The binder covers a surface of strands and loops on a lipoyl-binding domain-containing protein from an Actinomycetes bacterium. This surface mixes nonpolar side chains, charged groups and exposed backbone. The binder is a helical miniprotein of 72 residues.

Target sequence: MASLIEHGEDLLVPERMIVAPGVGVFRTIGLNENSKLEAGQTVGMLDGPGTSVPIVSPFSGNLTSIIVEDGERLREGQPVAWLRVN

Starting binder: HSPAERAQIARDLPIIKRIGDSYIPHYRQLAEYEGSKKAAEYAPKLEKLRNETTDLDEFWDAVVIAREAVAQ

The two are predicted to dock like this:
Amino acid sequence: MASLIEHGEDLLVPERMIVAPGVGVFRTIGLNENSKLEAGQTVGMLDGPGTSVPIVSPFSGNLTSIIVEDGERLREGQPVAWLRVN
Amino acid sequence: HSPAERAQIARDLPIIKRIGDSYIPHYRQLAEYEGSKKAAEYAPKLEKLRNETTDLDEFWDAVVIAREAVAQ
């Protein structure tokens, strides 16, 4: 048990990157670090001219970080958050 | 660089770093855990460009190329 701490577990726990589905301005919805998410759950909004598109997590897991700021303009595919899948 | 160009670079460098620090380790994980040969090929290319470029559009174009290659 203790010998499994070395490299495989800590370095190799799969994290998934949540990216912006399009161009727009990021709006926080108040999720905190370590929030538990379900697949399809919204992690933030992407605002455009007359539009608001949810940024959704494709997986269940724990939100480990949000790496963009409220009001930041994002590109399609730009990283928004990291998720530790379970 | 002109003052306007230096201001643009100062805005862009943190964004280049954030994007690169996400995609580079993401592709290293795909290469190691999923055996993706494309992720193995592109992770060091993105790392080199991240360290060398001050042009966010140039860097983002490279990320798009990597994303398309890895998605195959």

All structures and binding outcomes here come from computation, not from measurement. Each round alters the incumbent, the best design so far, and is judged against it. Changes are always made in the binder.

## Round 1: K37E

K37, in helix 2, has no lasting contact with the target. The calculation is indifferent to reversing its charge, and the incumbent stays. E37 makes no lasting contact either, which probably explains the tie, although binder Q29 now rests on target P14.

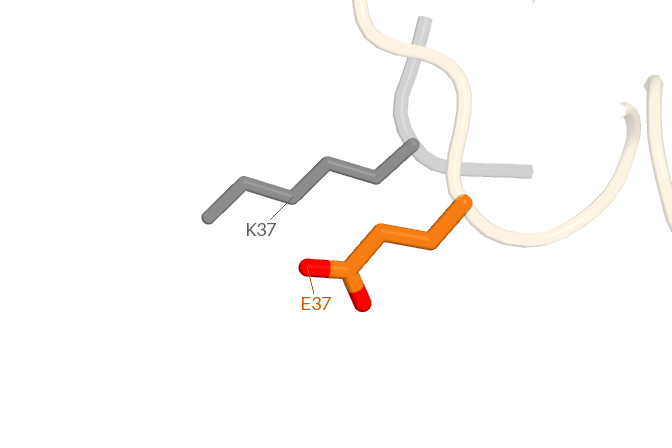
K37E, with no target residue near enough to draw; close-ups show the old side chain in gray, the new in orange and target residues in blue. These views use one predicted model apiece and draw its polar contacts as dashes; the description keeps to bonds found in a majority of the models.

## Round 2: R18Y and R67I

R18, in helix 1, hydrogen-bonds to the backbone of target I67 and forms a salt bridge with target E72. Binder R67, in helix 3, hydrogen-bonds to the backbone of target E76. The pair of changes is disfavored by the calculation and dropped. No reliable pose emerges. Losing two positive hydrogen-bond donors beside acidic residues is a plausible cause, but their shares cannot be separated.

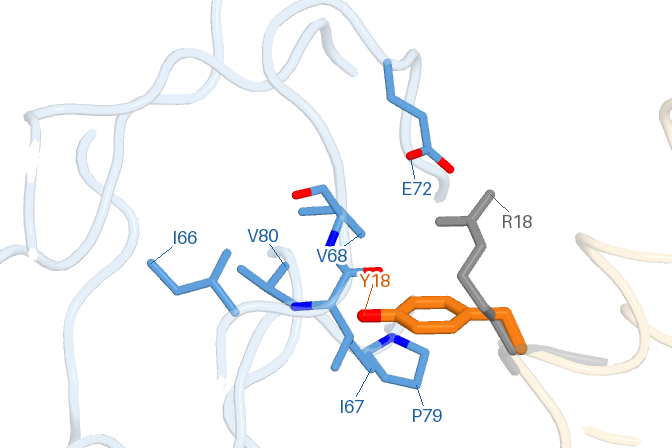
R18Y overlaid on the earlier pose, near target I67, E72 and P79.

## Round 3: Q29E

Q29, in helix 1, only grazes target P14 and E15. The calculation disfavors glutamate here, so the incumbent holds. The variant cannot be placed with confidence, perhaps because its new negative charge repels target E15.

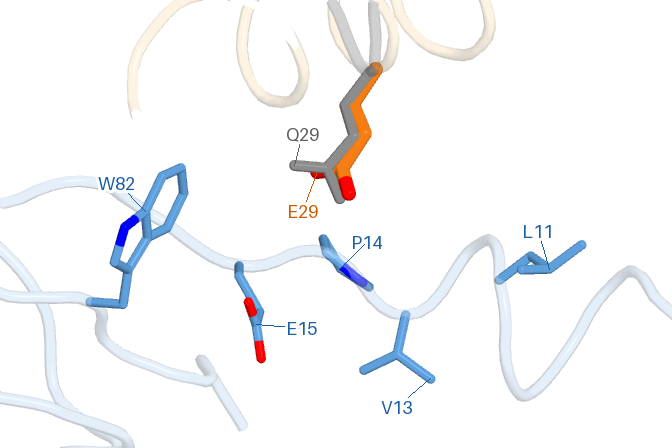
Q29E overlaid on the earlier pose, near target P14, E15 and W82.

## Round 4: V64D

V64, in helix 3, makes no consistent target contact. Aspartate is strongly favored by the calculation, and this design becomes the incumbent.

The pose shifts, and D64 forms a salt bridge with target R75, which gives up its contacts with binder L56 and D57. Binder R67 gains a salt bridge with target E76, while binder I19 leaves target Q78. Like charges also approach, D64 near E76 and R67 near R75, but the two new charge pairs appear to outweigh that cost.

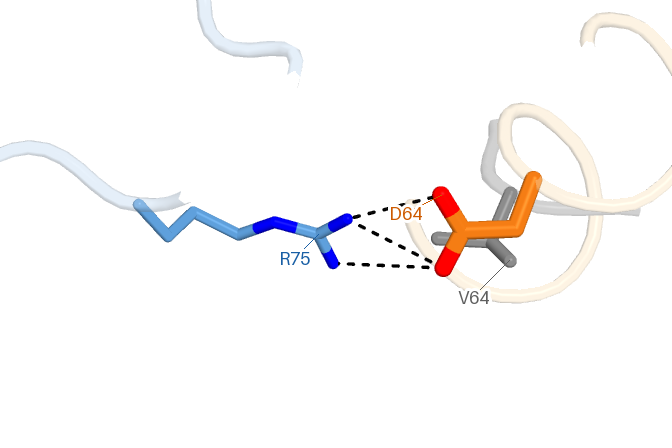
V64D beside target R75.

## Round 5: Q29L

In the new pose, Q29 hydrogen-bonds to the backbone of target E15. Leucine is neither favored nor disfavored, and is not kept. The pose moves, and L29 merely brushes target E15 and W82. The lost hydrogen bond seems dispensable.

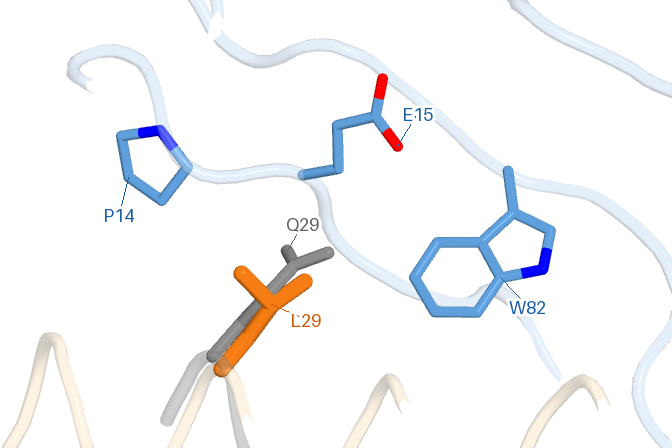
Q29L beside target P14, E15 and W82.

## Round 6: S22N and R67P

S22, in helix 1, sits against target P79, and binder R67 pairs with target E76 while lying near R75. The calculation strongly disfavors this variant, which is discarded. It yields no trustworthy pose. Proline removes a salt bridge and tends to break helices, and asparagine may crowd a space that suits serine; either could be responsible.

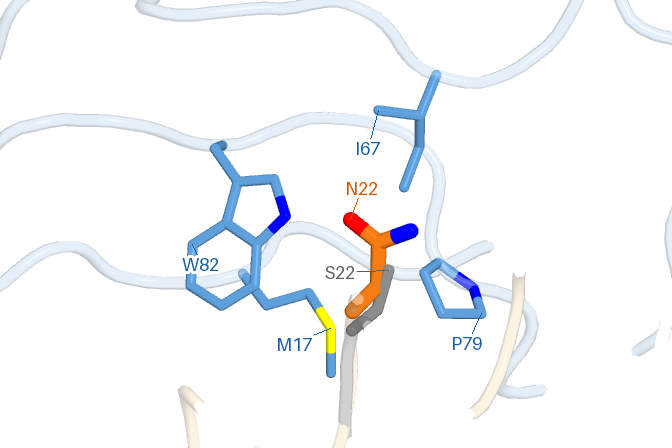
S22N overlaid on the earlier pose, near target M17, P79 and W82.

## Round 7: P25K

P25 lies within helix 1 and has no stable contact with the target. Lysine is favored by the calculation and carried forward.

K25 forms a salt bridge with target E15 and lies against target W82, a fitting use of its charged tip and nonpolar stem. Elsewhere, binder S22 gains a hydrogen bond to W82, and binder R18 and I19 settle against target I67 and Q78, respectively. Removing proline may also make the helix more regular.

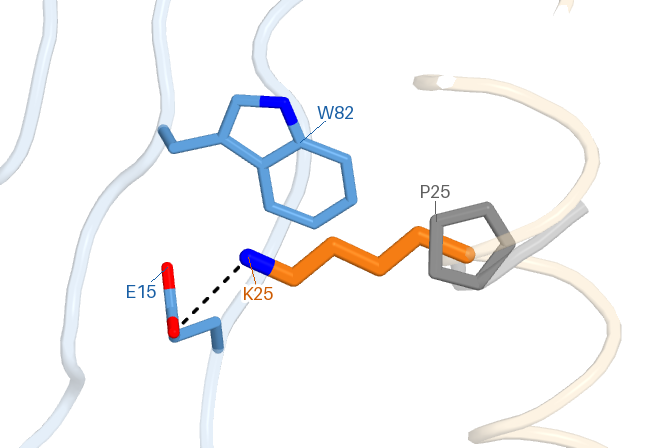
P25K beside target E15 and W82.

## Round 8: Y23W and W60Q

Y23, in helix 1, packs against target M17 and P79 and hydrogen-bonds to the backbone of target G77. W60, in helix 3, covers target R75, G77 and Q78. Together the changes are heavily disfavored, and the incumbent remains.

W23 retains the packing and reaches target V19, but loses the hydrogen bond. Q60 touches only R75, and the salt bridge from binder D64 disappears. The grip on this target loop probably weakens, though neither change can be singled out.

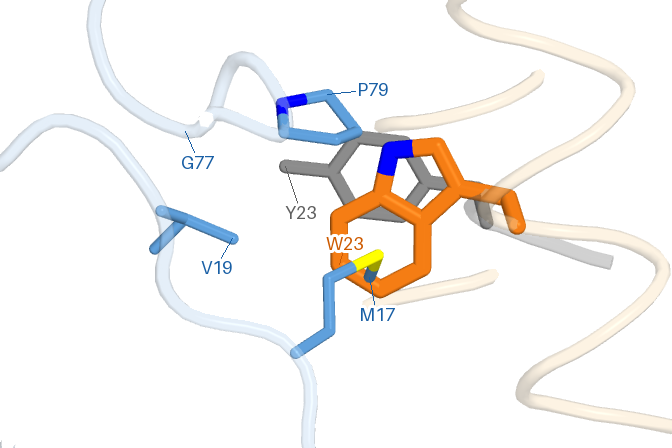
Y23W beside target M17, V19, G77 and P79.

## Round 9: K25I and E34L

K25 engages target E15 and W82, while E34, also in helix 1, lightly touches target L12 and V13. The calculation disfavors the double change by a wide margin, so it is set aside. No dependable pose results. Isoleucine cannot replace the salt bridge, a likely cost, but E34L may contribute too.

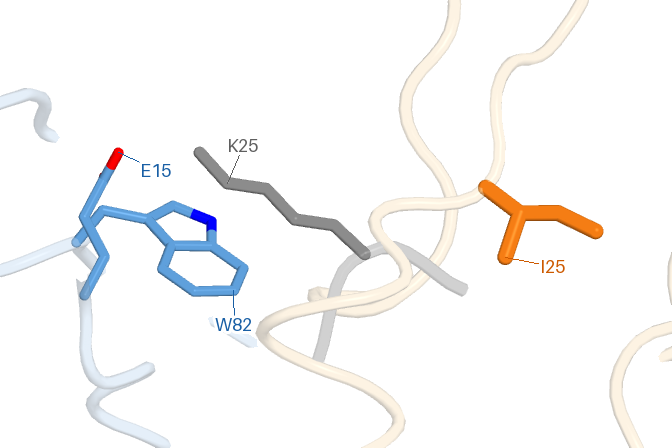
K25I overlaid on the earlier pose, near target E15 and W82.

## Round 10: Q29M and Y33F

Q29 rests on target P14 and E15 and hydrogen-bonds to the E15 backbone. Y33, late in helix 1, lies on target L12 and P14. The calculation has no real preference, leaving the incumbent in place. Both new side chains keep their packing partners and add target V13, which may offset the lost hydrogen bond.

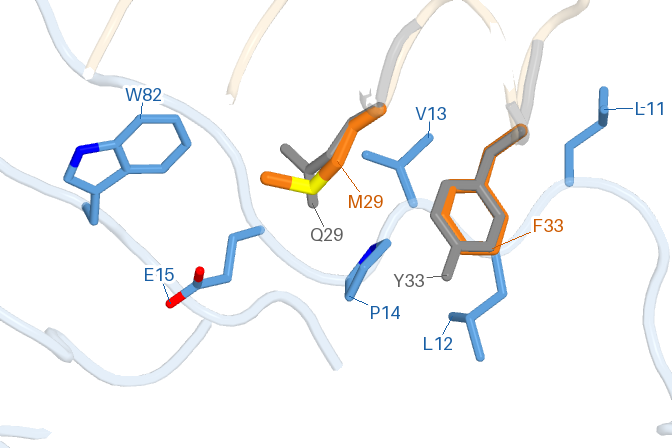
Q29M and Y33F along target L12, V13, P14 and E15.

## Round 11: Y33I

Isoleucine replaces the Y33 ring that contacts target L12 and P14. This change is disfavored by the calculation and not retained. I33 scarcely reaches either residue, suggesting that a short, branched side chain cannot cover this loop.

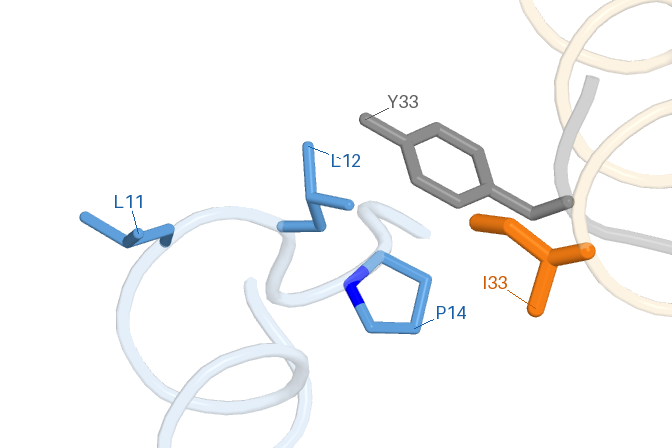
Y33I beside target L11, L12 and P14.

## Round 12: Y33F

This change removes only the hydroxyl from Y33, the neighbor of target L12 and P14. The two designs come out about level, and tyrosine stays. F33 lies on target V13 and P14, so the ring seems to matter more than the hydroxyl.

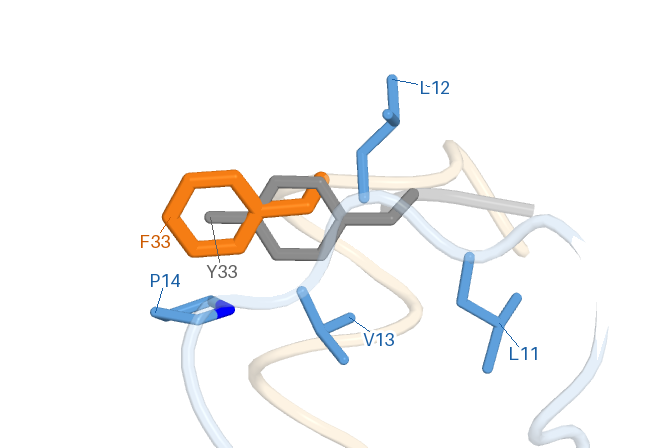
Y33F beside target L12, V13 and P14.

## Round 13: D64N

D64 holds a salt bridge with target R75; asparagine has a similar shape but no charge. The calculation disfavors the amide, and aspartate is retained. N64 has no lasting contact, and R75 returns to binder D57. The charge at position 64 appears to be important.

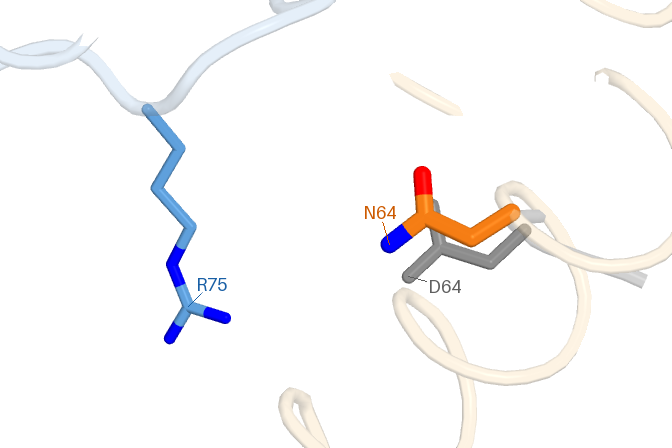
D64N beside target R75.

## Round 14: Y23L

Y23 contacts target M17 and P79 and bonds to the backbone of target G77. Leucine is sharply disfavored and goes no further. The variant has no convincing pose. Like tryptophan in round 8, leucine lacks the hydroxyl, so this site may need both a ring and a well-placed donor.

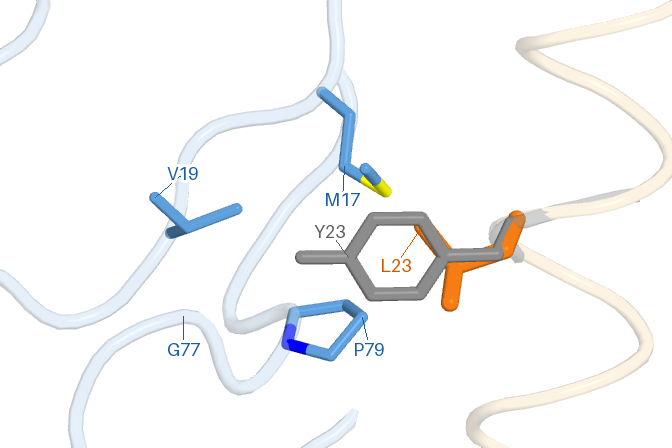
Y23L overlaid on the earlier pose, near target M17, G77 and P79.

## Round 15: Y33L

Y33, lying on target L12 and P14, now becomes leucine. The calculation disfavors the change, and the incumbent stands. L33 touches only P14, and binder Q29 loses its own contact with that proline. With isoleucine also falling short, a broad aromatic face seems to suit this loop better than an aliphatic group.

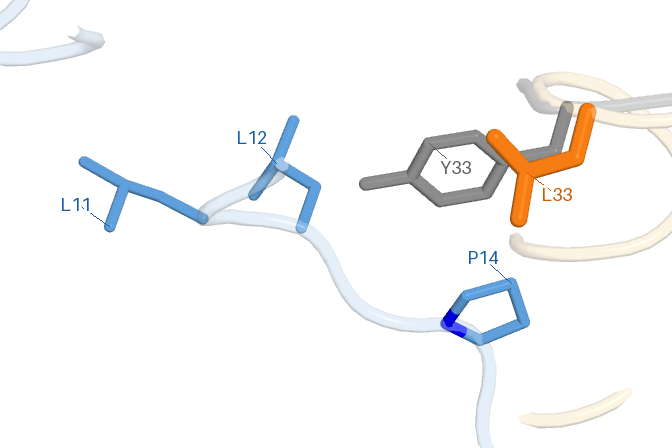
Y33L beside target L11, L12 and P14.

## Round 16: H26Q and Q29L

H26, in helix 1, packs against target M17. Q29 contacts target P14 and E15, with a hydrogen bond to the E15 backbone. Favored by the calculation, this pair enters the incumbent.

Q26 hydrogen-bonds to the backbone of target E15 and M17 and packs against target R16, M17 and W82, while L29 rests on E15. A glutamine amide can both donate and accept, which suits an exposed strand edge. Q29L alone was neutral in round 5, hinting that Q26 drives the gain, but that was an earlier design and H26Q is never tested alone.

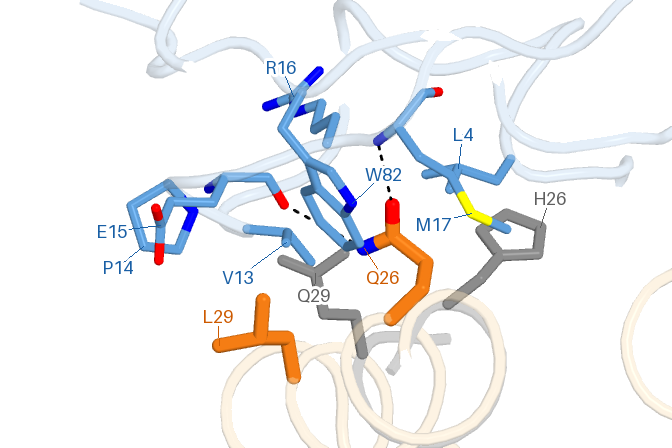
H26Q and Q29L beside target E15, R16, M17 and W82.

## Round 17: D64E

D64 pairs with target R75; glutamate keeps the charge and adds one carbon. The longer acid is disfavored by the calculation, so D64 remains.

E64 makes no steady contact, and R75 again turns to binder D57. Binder R67 loses its salt bridge with target E76, and binder R18 its bond to the target I67 backbone. Charge alone is apparently insufficient: the reach must fit too.

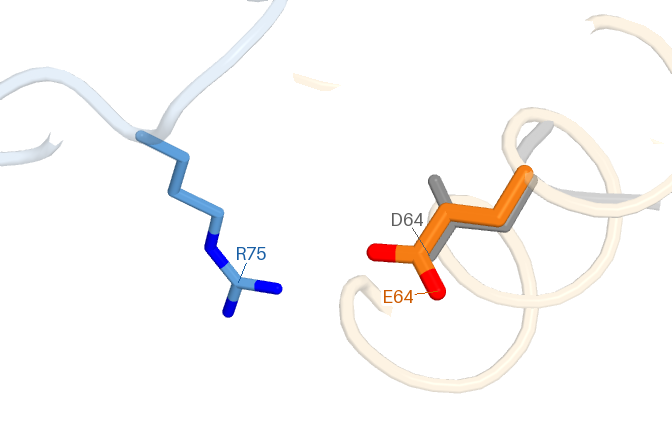
D64E beside target R75.

## Round 18: R18N and L29V

R18 bonds to the target I67 backbone and pairs with target E72, while L29 rests on target E15. The calculation strongly disfavors these changes, and neither is kept.

The pose shifts, N18 has no stable contact, and V29 only skims target V13, P14 and E15. Binder S22 loses target W82, and binder Y33 loses target V13. Shortening both side chains may loosen helix 1. Round 2 also casts suspicion on removing R18, but neither round isolates it.

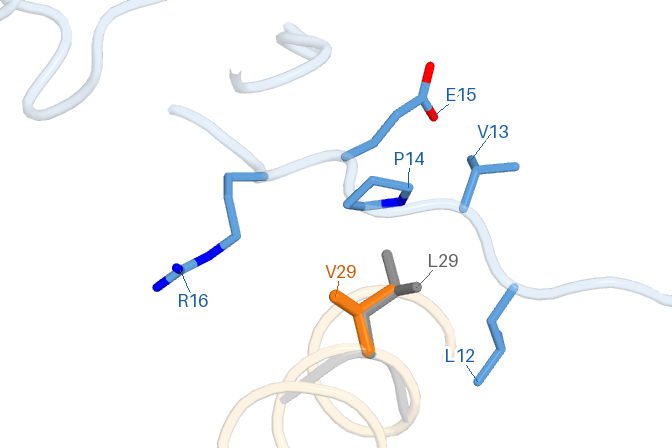
L29V near target V13, P14 and E15, with the old binder overlaid on the new pose.

## The resulting design

The best design is that of round 16, carrying P25K, H26Q, Q29L and V64D. The calculation strongly favors it over the start and predicts its interface with confidence.

Final binder: HSPAERAQIARDLPIIKRIGDSYIKQYRLLAEYEGSKKAAEYAPKLEKLRNETTDLDEFWDAVDIAREAVAQ

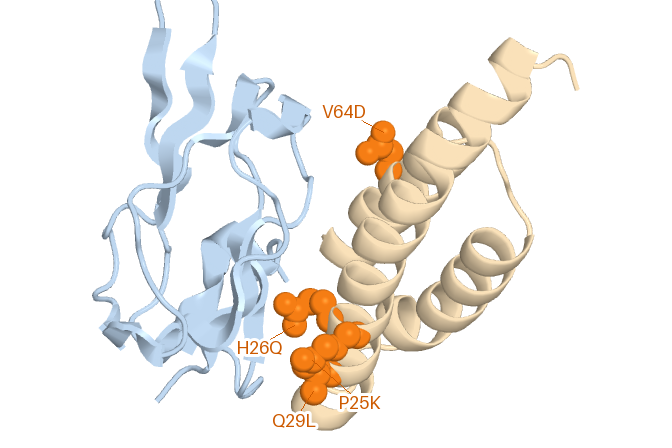
The final complex, with the target in pale blue, the binder in pale orange and side chains that differ from the start as orange spheres.

The predictions favor a binder whose helix 1 combines packing with precise polar contacts. Tyrosine at position 23 covers target M17 and P79 and bonds to the G77 backbone, and an aromatic ring at 33 covers the target loop from L12 to P14. The favored design also has glutamine at 26 for the target strand backbone, a small serine at 22 beside target W82, and positive side chains at 18 and 25 facing target E72 and E15. Position 29 tolerates glutamine, leucine or methionine.

On helix 3, the predictions favor a short acid at 64 for target R75, alongside binder W60 over target R75, G77 and Q78 and binder R67 paired with target E76. The support for positions 18, 22, 26, 60 and 67 is less direct, since none is changed alone. The predictions argue against an acid at 29, leucine at 23, aliphatic side chains at 33, a neutral or longer side chain at 64, and probably proline within the contacting helices.